# Editing a nanobody against a Legionellaceae methyltransferase type 11 domain-containing protein

The surface this nanobody covers combines one face of a helix, a stretch of strand with backbone available for hydrogen bonding, and several neighboring loops. It belongs to a methyltransferase type 11 domain-containing protein from Legionellaceae. However plausible they look, the structures and binding effects described here are computed, not measured.

Target sequence: MLIERQIRQYRALNKWFHSPLGHFTAHEFLVNLDSTMEYSYGEILLQLGNCGDNPWLKKLNYMHKWIASPFYLANKKSQIECALNQLPLERNSIDCIIAPLTLEPFGSSLSLIDEIDRLLSPMGFVILLGINPWSLWGGAMKMGLLHCYDDTKVNMRTPFNLNRIFLQRGYRQYSLSSFCYIPPVSNPTLIKKLTFLDEIGKMLWPFPSGFYCYIAQKYQLIEPSLQIKLMSKPIKNYEAPLQPI

Starting nanobody: QVQLVETGGGLVQPGGSLRLSCTASGFTFSDFSMNWVRQAPGKGLEWLSLINGEGDTTSYADSVKGRFTISRDNAKNTLYLQMNSLQPDDTAVYFCARSSAIIYGDRKAYFDHWGQGTQVTVSS

Here is the predicted structure of the unmutated complex.
């Protein structure tokens, strides 16, 4: 995927997380994470894409938290400005990768998932926030009503399809949870009223949830002496030849 | 087909000023962070300055902060470096470089395309 398209879509996603729906989604994702679970602890965490204020990162107790983004993020000290599917990081160097709504712009391409698999250390965790394509949110996304990817077509994967892709790469599903049963409305007052119905509707509501949180662990078979670098050398890109001195 | 062409180098006396230009082609200029890097005779590469794609965020190496000003004109696909209060230590080949990746916490940058460079000589 061309870097110019990534810049547009991920800038739009970042802006969307500051909207009323985006704030609601961020809060629901935050509540869905459990700070006492194994996936919430480690050395190096990498988030793919910036999502507003990233409130869920406070629940993740990692020593070093980095954000990769195809565009520059003001006031973010630990960031990597780069195409998300070509990160300058060594394989097996990251303990947790979090992708909050950041897989969808890549569509049917597996390049970002393969980059996640390359970077993730043995026994590391991937945390994915996804849109359920069969939900009211999935329908609104297809109709261009959410505006969270610069109205560009995206490909939403079901949690079943996503789990199959990771199972084929040797991952084990750690958890799968679903949330956000309200319709995607923009009015903050209406969101608050519908949130009450969301708590009731979990037991009686016939529609699929809008979002899911998929957590998987990378299993490594028989690794008696694998060395894992806590901070790796960047992968050098080819520099243009310079004139000799 | 990405091309970067530096111009504006030359000989200048200590305390003088120069303005370097870099004309870009073959890519969407406004999408990329751009950099100035220099190489003094017999020395390695020294990163000088960075400007983001929109031009509203800049960063400078301590060695040039306050004397050099990076700017860009996205309508003309041109990157600029205004160099003031030049000293003999500023003598180098100056390169315009497009970032492919920047790790801000470690101050590491990765460049995928460079210009040919322009010589700046500061001497009396």
């Amino acid at each position: 995927m061309l870097i110019e398209r990534q810049i547009r879509q991920y800038r739009a996603l970042n802006k969307w997380f500051h909207s009323p729906l985006g704030h609601f989604t961020a809060h629901e994702f935050l509540v869905n994470l459990d700070s006492t679970m194994e996936y919430s602890y480690g050395e190096i965490l990498l988030q793919l894409g910036n999502c507003g204020d990233n409130p869920w990162l406070k629940k993740l107790n990692y020593m070093h938290k980095w954000i990769a983004s195809p565009f520059y993020l003001a006031n973010k000290k630990s960031q990597i400005e780069c195409a998300l599917n070509q990160l300058p990081l060594e394989r097996n160097s990251i303990d947790c990768i979090i992708a909050p709504l950041t897989l969808e712009p890549f569509g049917s391409s597996l390049s970002l998932i393969d980059e996640i698999d390359r970077l993730l250390s043995p026994m590391g965790f991937v945390i994915l926030l996804g849109i359920n394509p069969w939900s009211l949110w999935g329908g609104a996304m297809k109709m261009g009503l959410l505006h969270c990817y610069d109205d560009t077509k995206v490909n939403m994967r079901t949690p079943f399809n996503l789990n199959r892709i990771f199972l084929q790469r040797g991952y084990r599903q750690y958890s799968l949870s679903s949330f956000c049963y309200i319709p995607p409305v923009s009015n903050p007052t209406l969101i608050k009223k519908l949130t009450f119905l969301d708590e009731i509707g979990k037991m009686l509501w016939p529609f699929p949830s809008g979002f899911y949180c998929y957590i998987a662990q990378k299993y490594q078979l028989i690794e008696p002496s694998l060395q894992i670098k806590l901070m790796s050398k960047p992968i050098k890109n080819y520099e243009a030849p310079l004139q000799p001195i | 087909q990405v091309q970067l062409v530096e111009t504006g180098g030359g000989l200048v006396q200590p305390g003088g000023s120069l303005r370097l230009s870099c004309t870009a082609s073959g890519f969407t200029f406004s999408d990329f962070s751009m950099n100035w890097v220099r190489q003094a005779p017999g020395k390695g590469l020294e990163w000088l300055s960075l400007i983001n794609g929109e031009g509203d965020t800049t960063s400078y190496a301590d060695s040039v902060k306050g004397r050099f000003t990076i700017s860009r004109d996205n309508a003309k696909n041109t990157l600029y470096l205004q160099m003031n209060s030049l000293q003999p230590d500023d003598t180098a080949v100056y390169f315009c470089a497009r970032s492919s990746a920047i790790i801000y916490g470690d101050r590491k940058a990765y460049f995928d395309h460079w210009g040919q460079g322009t010589q700046v000589t500061v001497s009396s």

Residues are numbered sequentially along each chain, without an antibody numbering scheme. At the start, the binder's CDR1 lies against target helix residues I3, E4 and I7, and CDR2 rests on target Y72. CDR3 pairs its backbone with target Q79 and E81 and also covers P88. Each trial edits the incumbent, the best design so far.

## Trial 1: D31H and Y110L

In the D31H and Y110L variant, the predicted interaction with the target is greatly weakened. Binder D31 originally touches target I7, while binder Y110 lies against target P88. The variant cannot be placed reliably on the target, so its contacts are unknown and neither edit can be singled out. The starting design remains the incumbent.

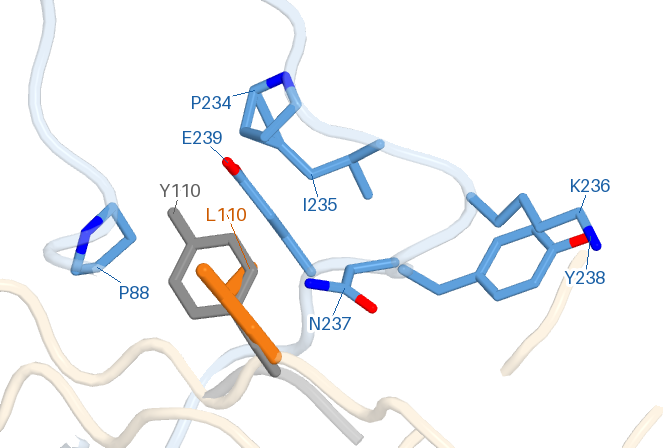
Y110L, with the old side chain in gray, the new one in orange and target residues, including P88, Y238 and E239, in blue. Throughout, dashed lines are the polar contacts of just the one model drawn; the discussion ignores those that don't recur across predictions.

## Trial 2: Y104H

Placed in the incumbent, Y104H appears highly unfavorable to predicted binding. Binder Y104, in CDR3, packs against target Y72 and Q79, pairs its backbone with Q79 and hydrogen-bonds to E81. Histidine is shorter and may be unable to supply both the packing and the bond to E81, although no dependable pose is available to check this. Tyrosine stays.

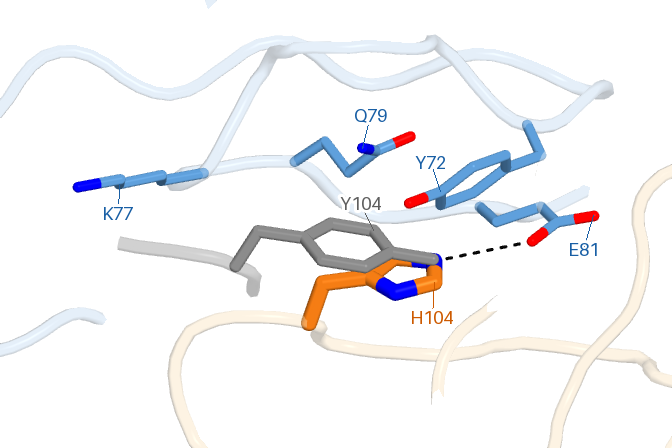
Y104H beside target Y72, K77, Q79 and E81.

## Trial 3: S100H and F111W

For the S100H and F111W variant, the computed verdict is an impaired binder. In the incumbent's CDR3, S100 only grazes target E81 and C82, and F111 has no consistent target contact. Both replacements are larger and could crowd or reshape the loop, but the variant's placement is uncertain and the contacts do not explain the loss. Neither edit is kept.

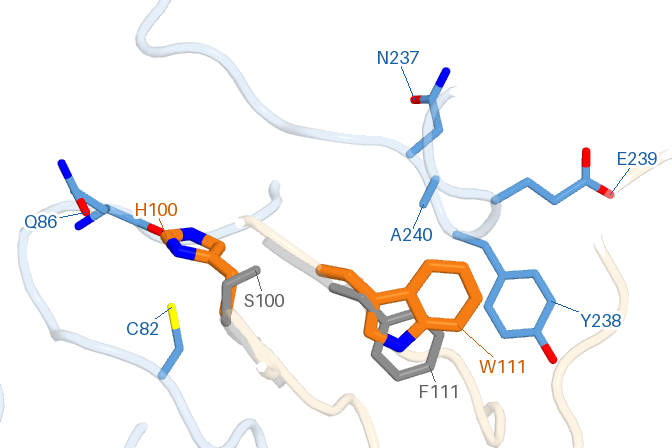
S100H and F111W with target C82, Q86 and N237 through A240.

## Trial 4: A101F

As a result of A101F, predicted affinity falls sharply. The methyl group of binder A101 sits against target C82 and P88, just ahead of the CDR3 segment that pairs with the target strand. No convincing complex emerges with phenylalanine, plausibly because this space cannot hold a ring. The incumbent keeps alanine.

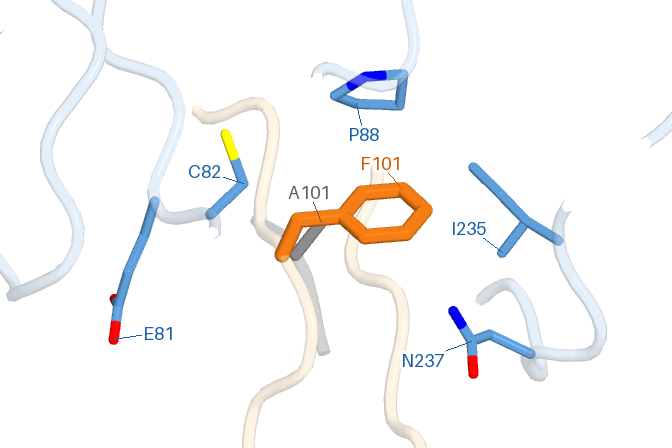
A101F near target E81, C82 and P88.

## Trial 5: I102M

In the I102M variant, the modelled interaction is weakened. Binder I102 packs against target E81 and shares a backbone hydrogen bond with it. Methionine has the same backbone groups, but its contacts cannot be assigned with confidence. Isoleucine's beta branching may help hold this part of CDR3 in an extended shape. The edit is dropped.

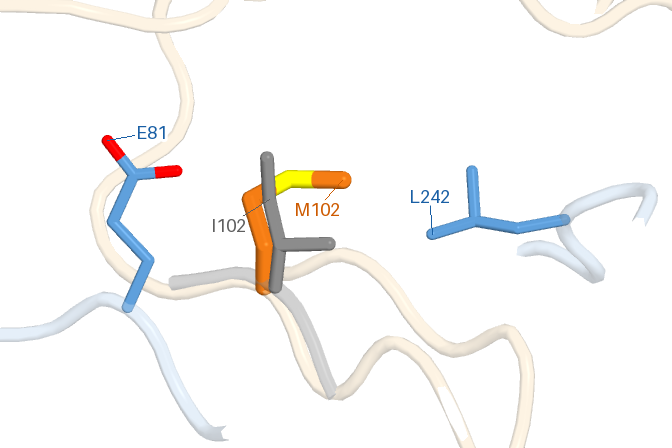
I102M with target E81 and L242.

## Trial 6: D31F

Introduced into the incumbent, D31F appears favorable to predicted binding. Where aspartate touches only target I7, phenylalanine spreads across E4, I7 and R8 on the helix. Nearby in CDR1, binder T28 gains backbone and side-chain hydrogen bonds to target E4.

The ring probably covers the nonpolar portions of these helix side chains, and removing a negative charge near E4 may let the loop settle closer. This variant becomes the incumbent.

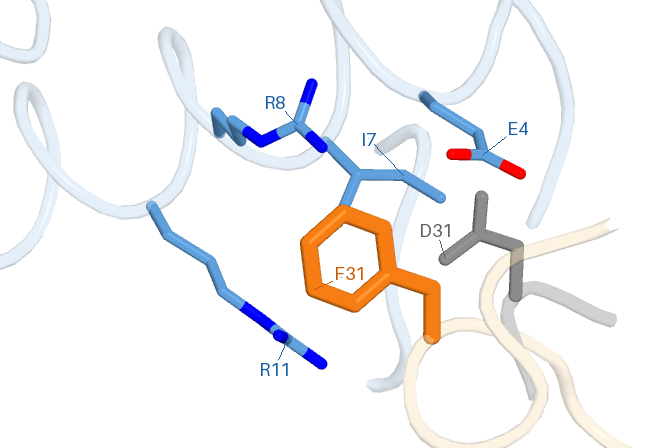
D31F beside target E4, I7, R8 and R11.

## Trial 7: S100Y and Y104F

The predicted verdict on S100Y with Y104F is a severely impaired binder. Binder S100 only brushes target E81, C82 and A83, and tyrosine adds considerable bulk there. Y104F removes the hydroxyl that can bond to target E81. Either change could matter, and the variant has no trustworthy pose to help separate them. Both are discarded.

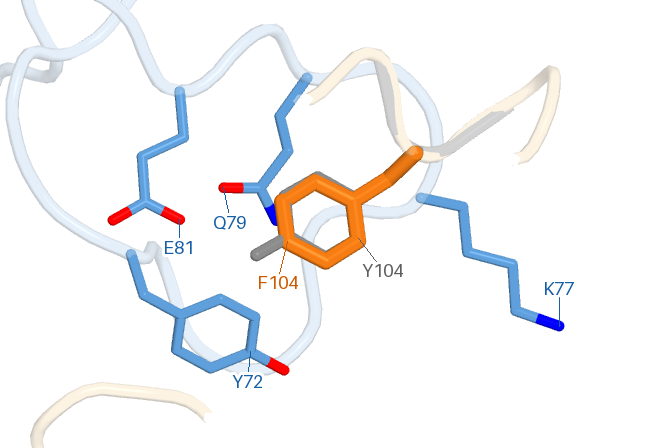
Y104F with target Y72, K77, Q79 and E81.

## Trial 8: T28R

With T28R, computed affinity drops steeply. Arginine might seem a natural partner for target E4, but binder T28 already holds that glutamate through backbone and side-chain hydrogen bonds. A long, flexible side chain probably cannot reproduce this close geometry, though the variant's binding mode is unresolved. Threonine stays.

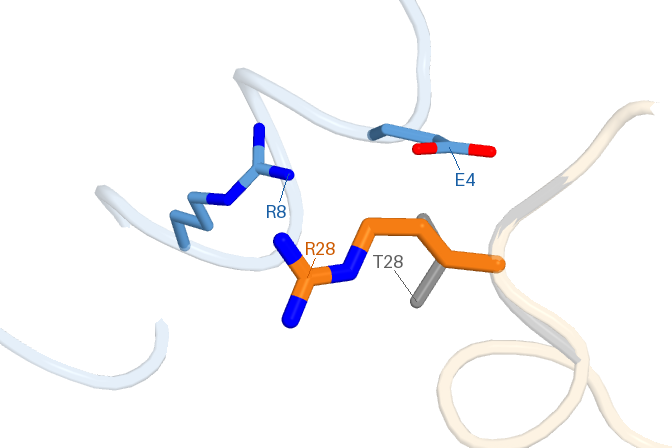
T28R near target E4 and R8, with the variant laid onto the incumbent's pose.

## Trial 9: I102L and Y104R

In the I102L and Y104R variant, the predicted interaction is much weaker. Both edits alter binder residues that pair with the target strand, at E81 and Q79 respectively. Leucine gives up beta branching, and arginine removes the ring that lies against target Y72. The complex is too uncertain to show new contacts, and the two effects cannot be separated. The incumbent stands.

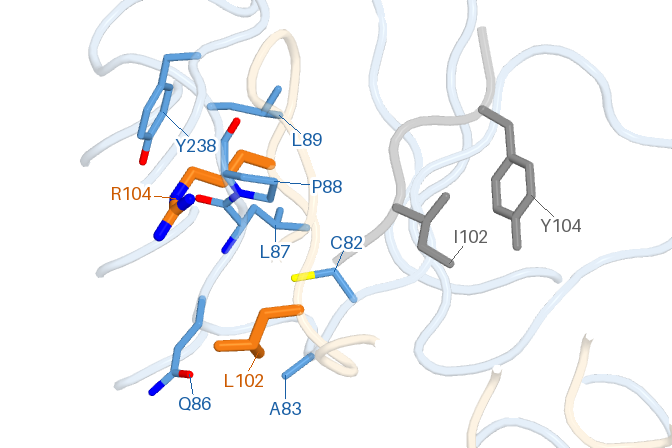
I102L and Y104R superimposed on the incumbent's pose, with target residues including C82, Q86, P88 and Y238.

## Trial 10: F111Y

In the incumbent, F111Y seems inconsequential for predicted binding. Binder F111 by now touches target L242, whereas tyrosine finds no lasting contact. The pose shifts, with binder W114 leaving L242 and binder R107 meeting target P244. These changes may offset one another, or such contacts may simply contribute little. The edit is not carried forward.

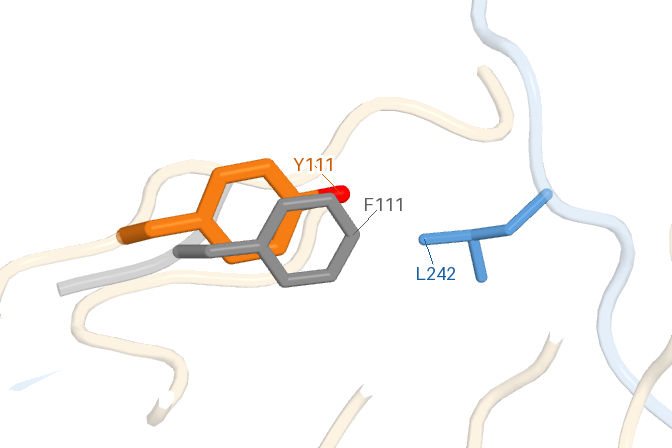
F111Y beside target L242.

## Trial 11: F31Y and Y104F

For F31Y with Y104F, the modelled verdict is a much poorer binder. Binder Y31 keeps target E4 and I7, loses R8 and gains a backbone hydrogen bond to R11. Binder F104 retains the packing on target Y72 and Q79 and the backbone pairing, but loses the hydrogen bond to E81. Elsewhere, binder I102 stops packing against E81, and binder L50 reaches Y72.

A loosened hold on E81 is a plausible cause, consistent with the poor predictions for the other variants lacking Y104, but F31Y may share responsibility. Neither edit is kept.

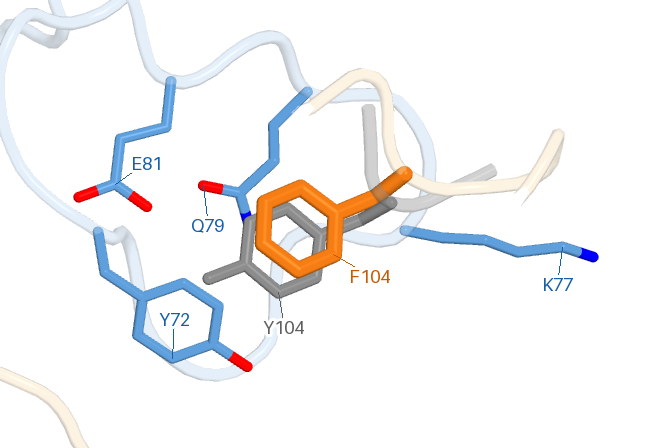
Y104F among target Y72, K77, Q79 and E81.

## Trial 12: F32H and A101K

Following F32H and A101K, expected affinity decreases greatly. Binder F32 lies on target I3 and E4, and binder A101 on target C82 and P88. Both edits put polar groups in place of nonpolar packing, and lysine may also be too large, as suspected for A101F. No reliable pose is found to test either idea. The incumbent is unchanged.

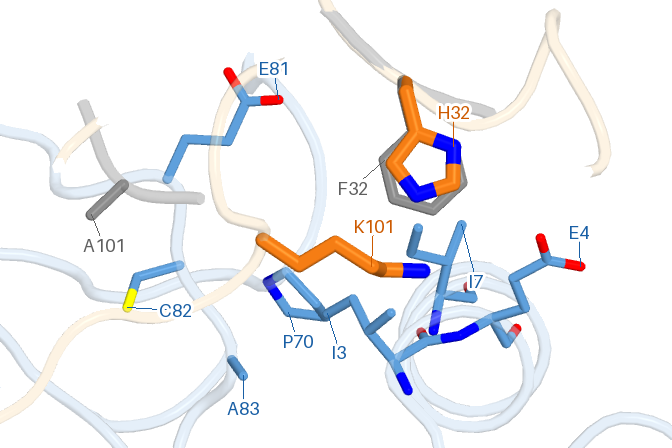
F32H and A101K overlaid on the incumbent's pose, with target residues including I3, E4, I7, E81 and C82.

## Trial 13: K108G and Y110A

In the K108G and Y110A variant, the predicted interaction is strengthened. In the incumbent, binder K108 touches target N237 and forms a salt bridge with E239, while binder Y110 rests on target P88, E239 and A240. Afterward, G108 only skims target L242, Q243 and I245, and A110 skims P241 and L242. The pose shifts, and binder W114 loses its contact with L242.

These lost contacts do not explain the gain. Smaller side chains may let CDR3 seat itself more comfortably, but neither edit is tested alone. Both pass into the new incumbent.

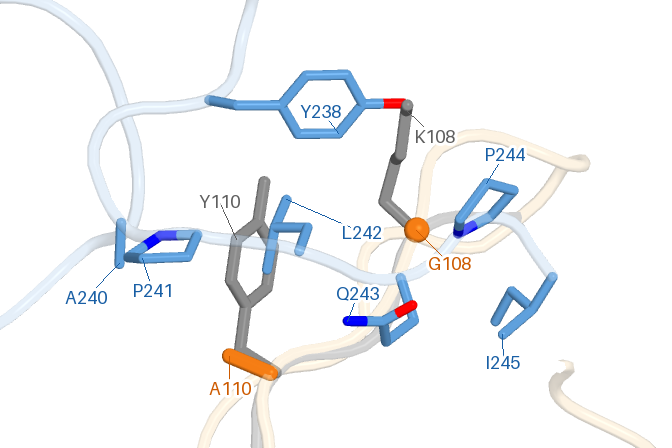
K108G and Y110A with target Y238 and A240 through I245.

## Trial 14: T57S

Added to the incumbent, T57S appears to favor binding in the prediction. Binder T57, in CDR2, packs against target Y72. Serine keeps that contact and adds a hydrogen bond to the same residue, perhaps because losing the methyl group frees its hydroxyl to turn toward the tyrosine. The edit is kept.

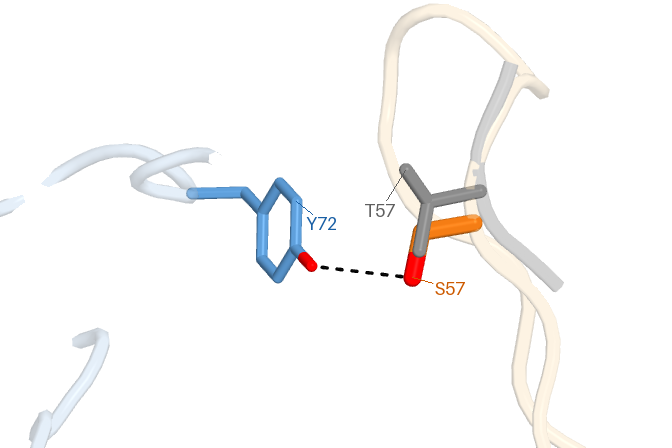
T57S beside target Y72.

## The final design: D31F, T57S, K108G and Y110A

The best design overall carries D31F, T57S, K108G and Y110A. It is predicted to bind far better than the starting nanobody, and its interface is modelled with confidence.

Final sequence: QVQLVETGGGLVQPGGSLRLSCTASGFTFSFFSMNWVRQAPGKGLEWLSLINGEGDSTSYADSVKGRFTISRDNAKNTLYLQMNSLQPDDTAVYFCARSSAIIYGDRGAAFDHWGQGTQVTVSS

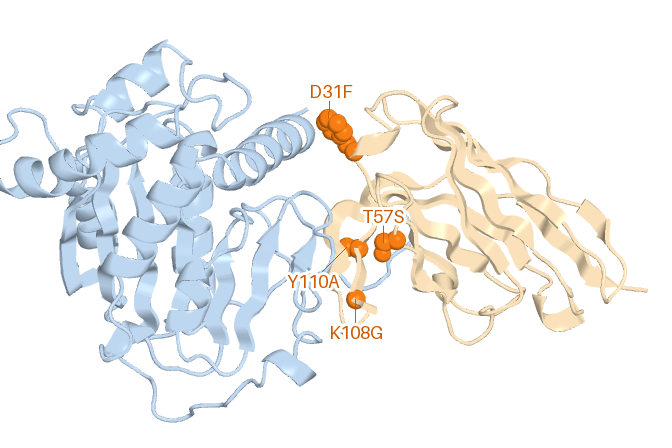
The whole final complex, with the target in pale blue, the binder in pale orange and the side chains that differ from the start as orange spheres.

## What this target wants from a binder

The predictions favor a CDR3 that pairs with the target strand at Q79 and E81. This segment does best with a small residue at binder position 101, isoleucine at 102 and tyrosine at 104, where the ring meets target Y72 and the hydroxyl reaches E81. Binder I103, never varied, packs among target W66, I80, P88, I235 and Y238, and binder S33, also untested, adds a hydrogen bond to E81.

Against the target helix, the predictions favor phenylalanine at binder position 31, alongside the existing F32, with a short hydrogen-bonding threonine at 28 facing target E4. Serine at binder position 57 suits target Y72. Small residues at binder positions 108 and 110 are favored as a pair, even at the cost of a salt bridge.

The predictions argue against bulk at binder position 101, methionine at 102, arginine at 28 and replacing Y104. Large rings at 100, leucine at 102 and histidine at 32 also look risky, though each is seen only alongside another edit.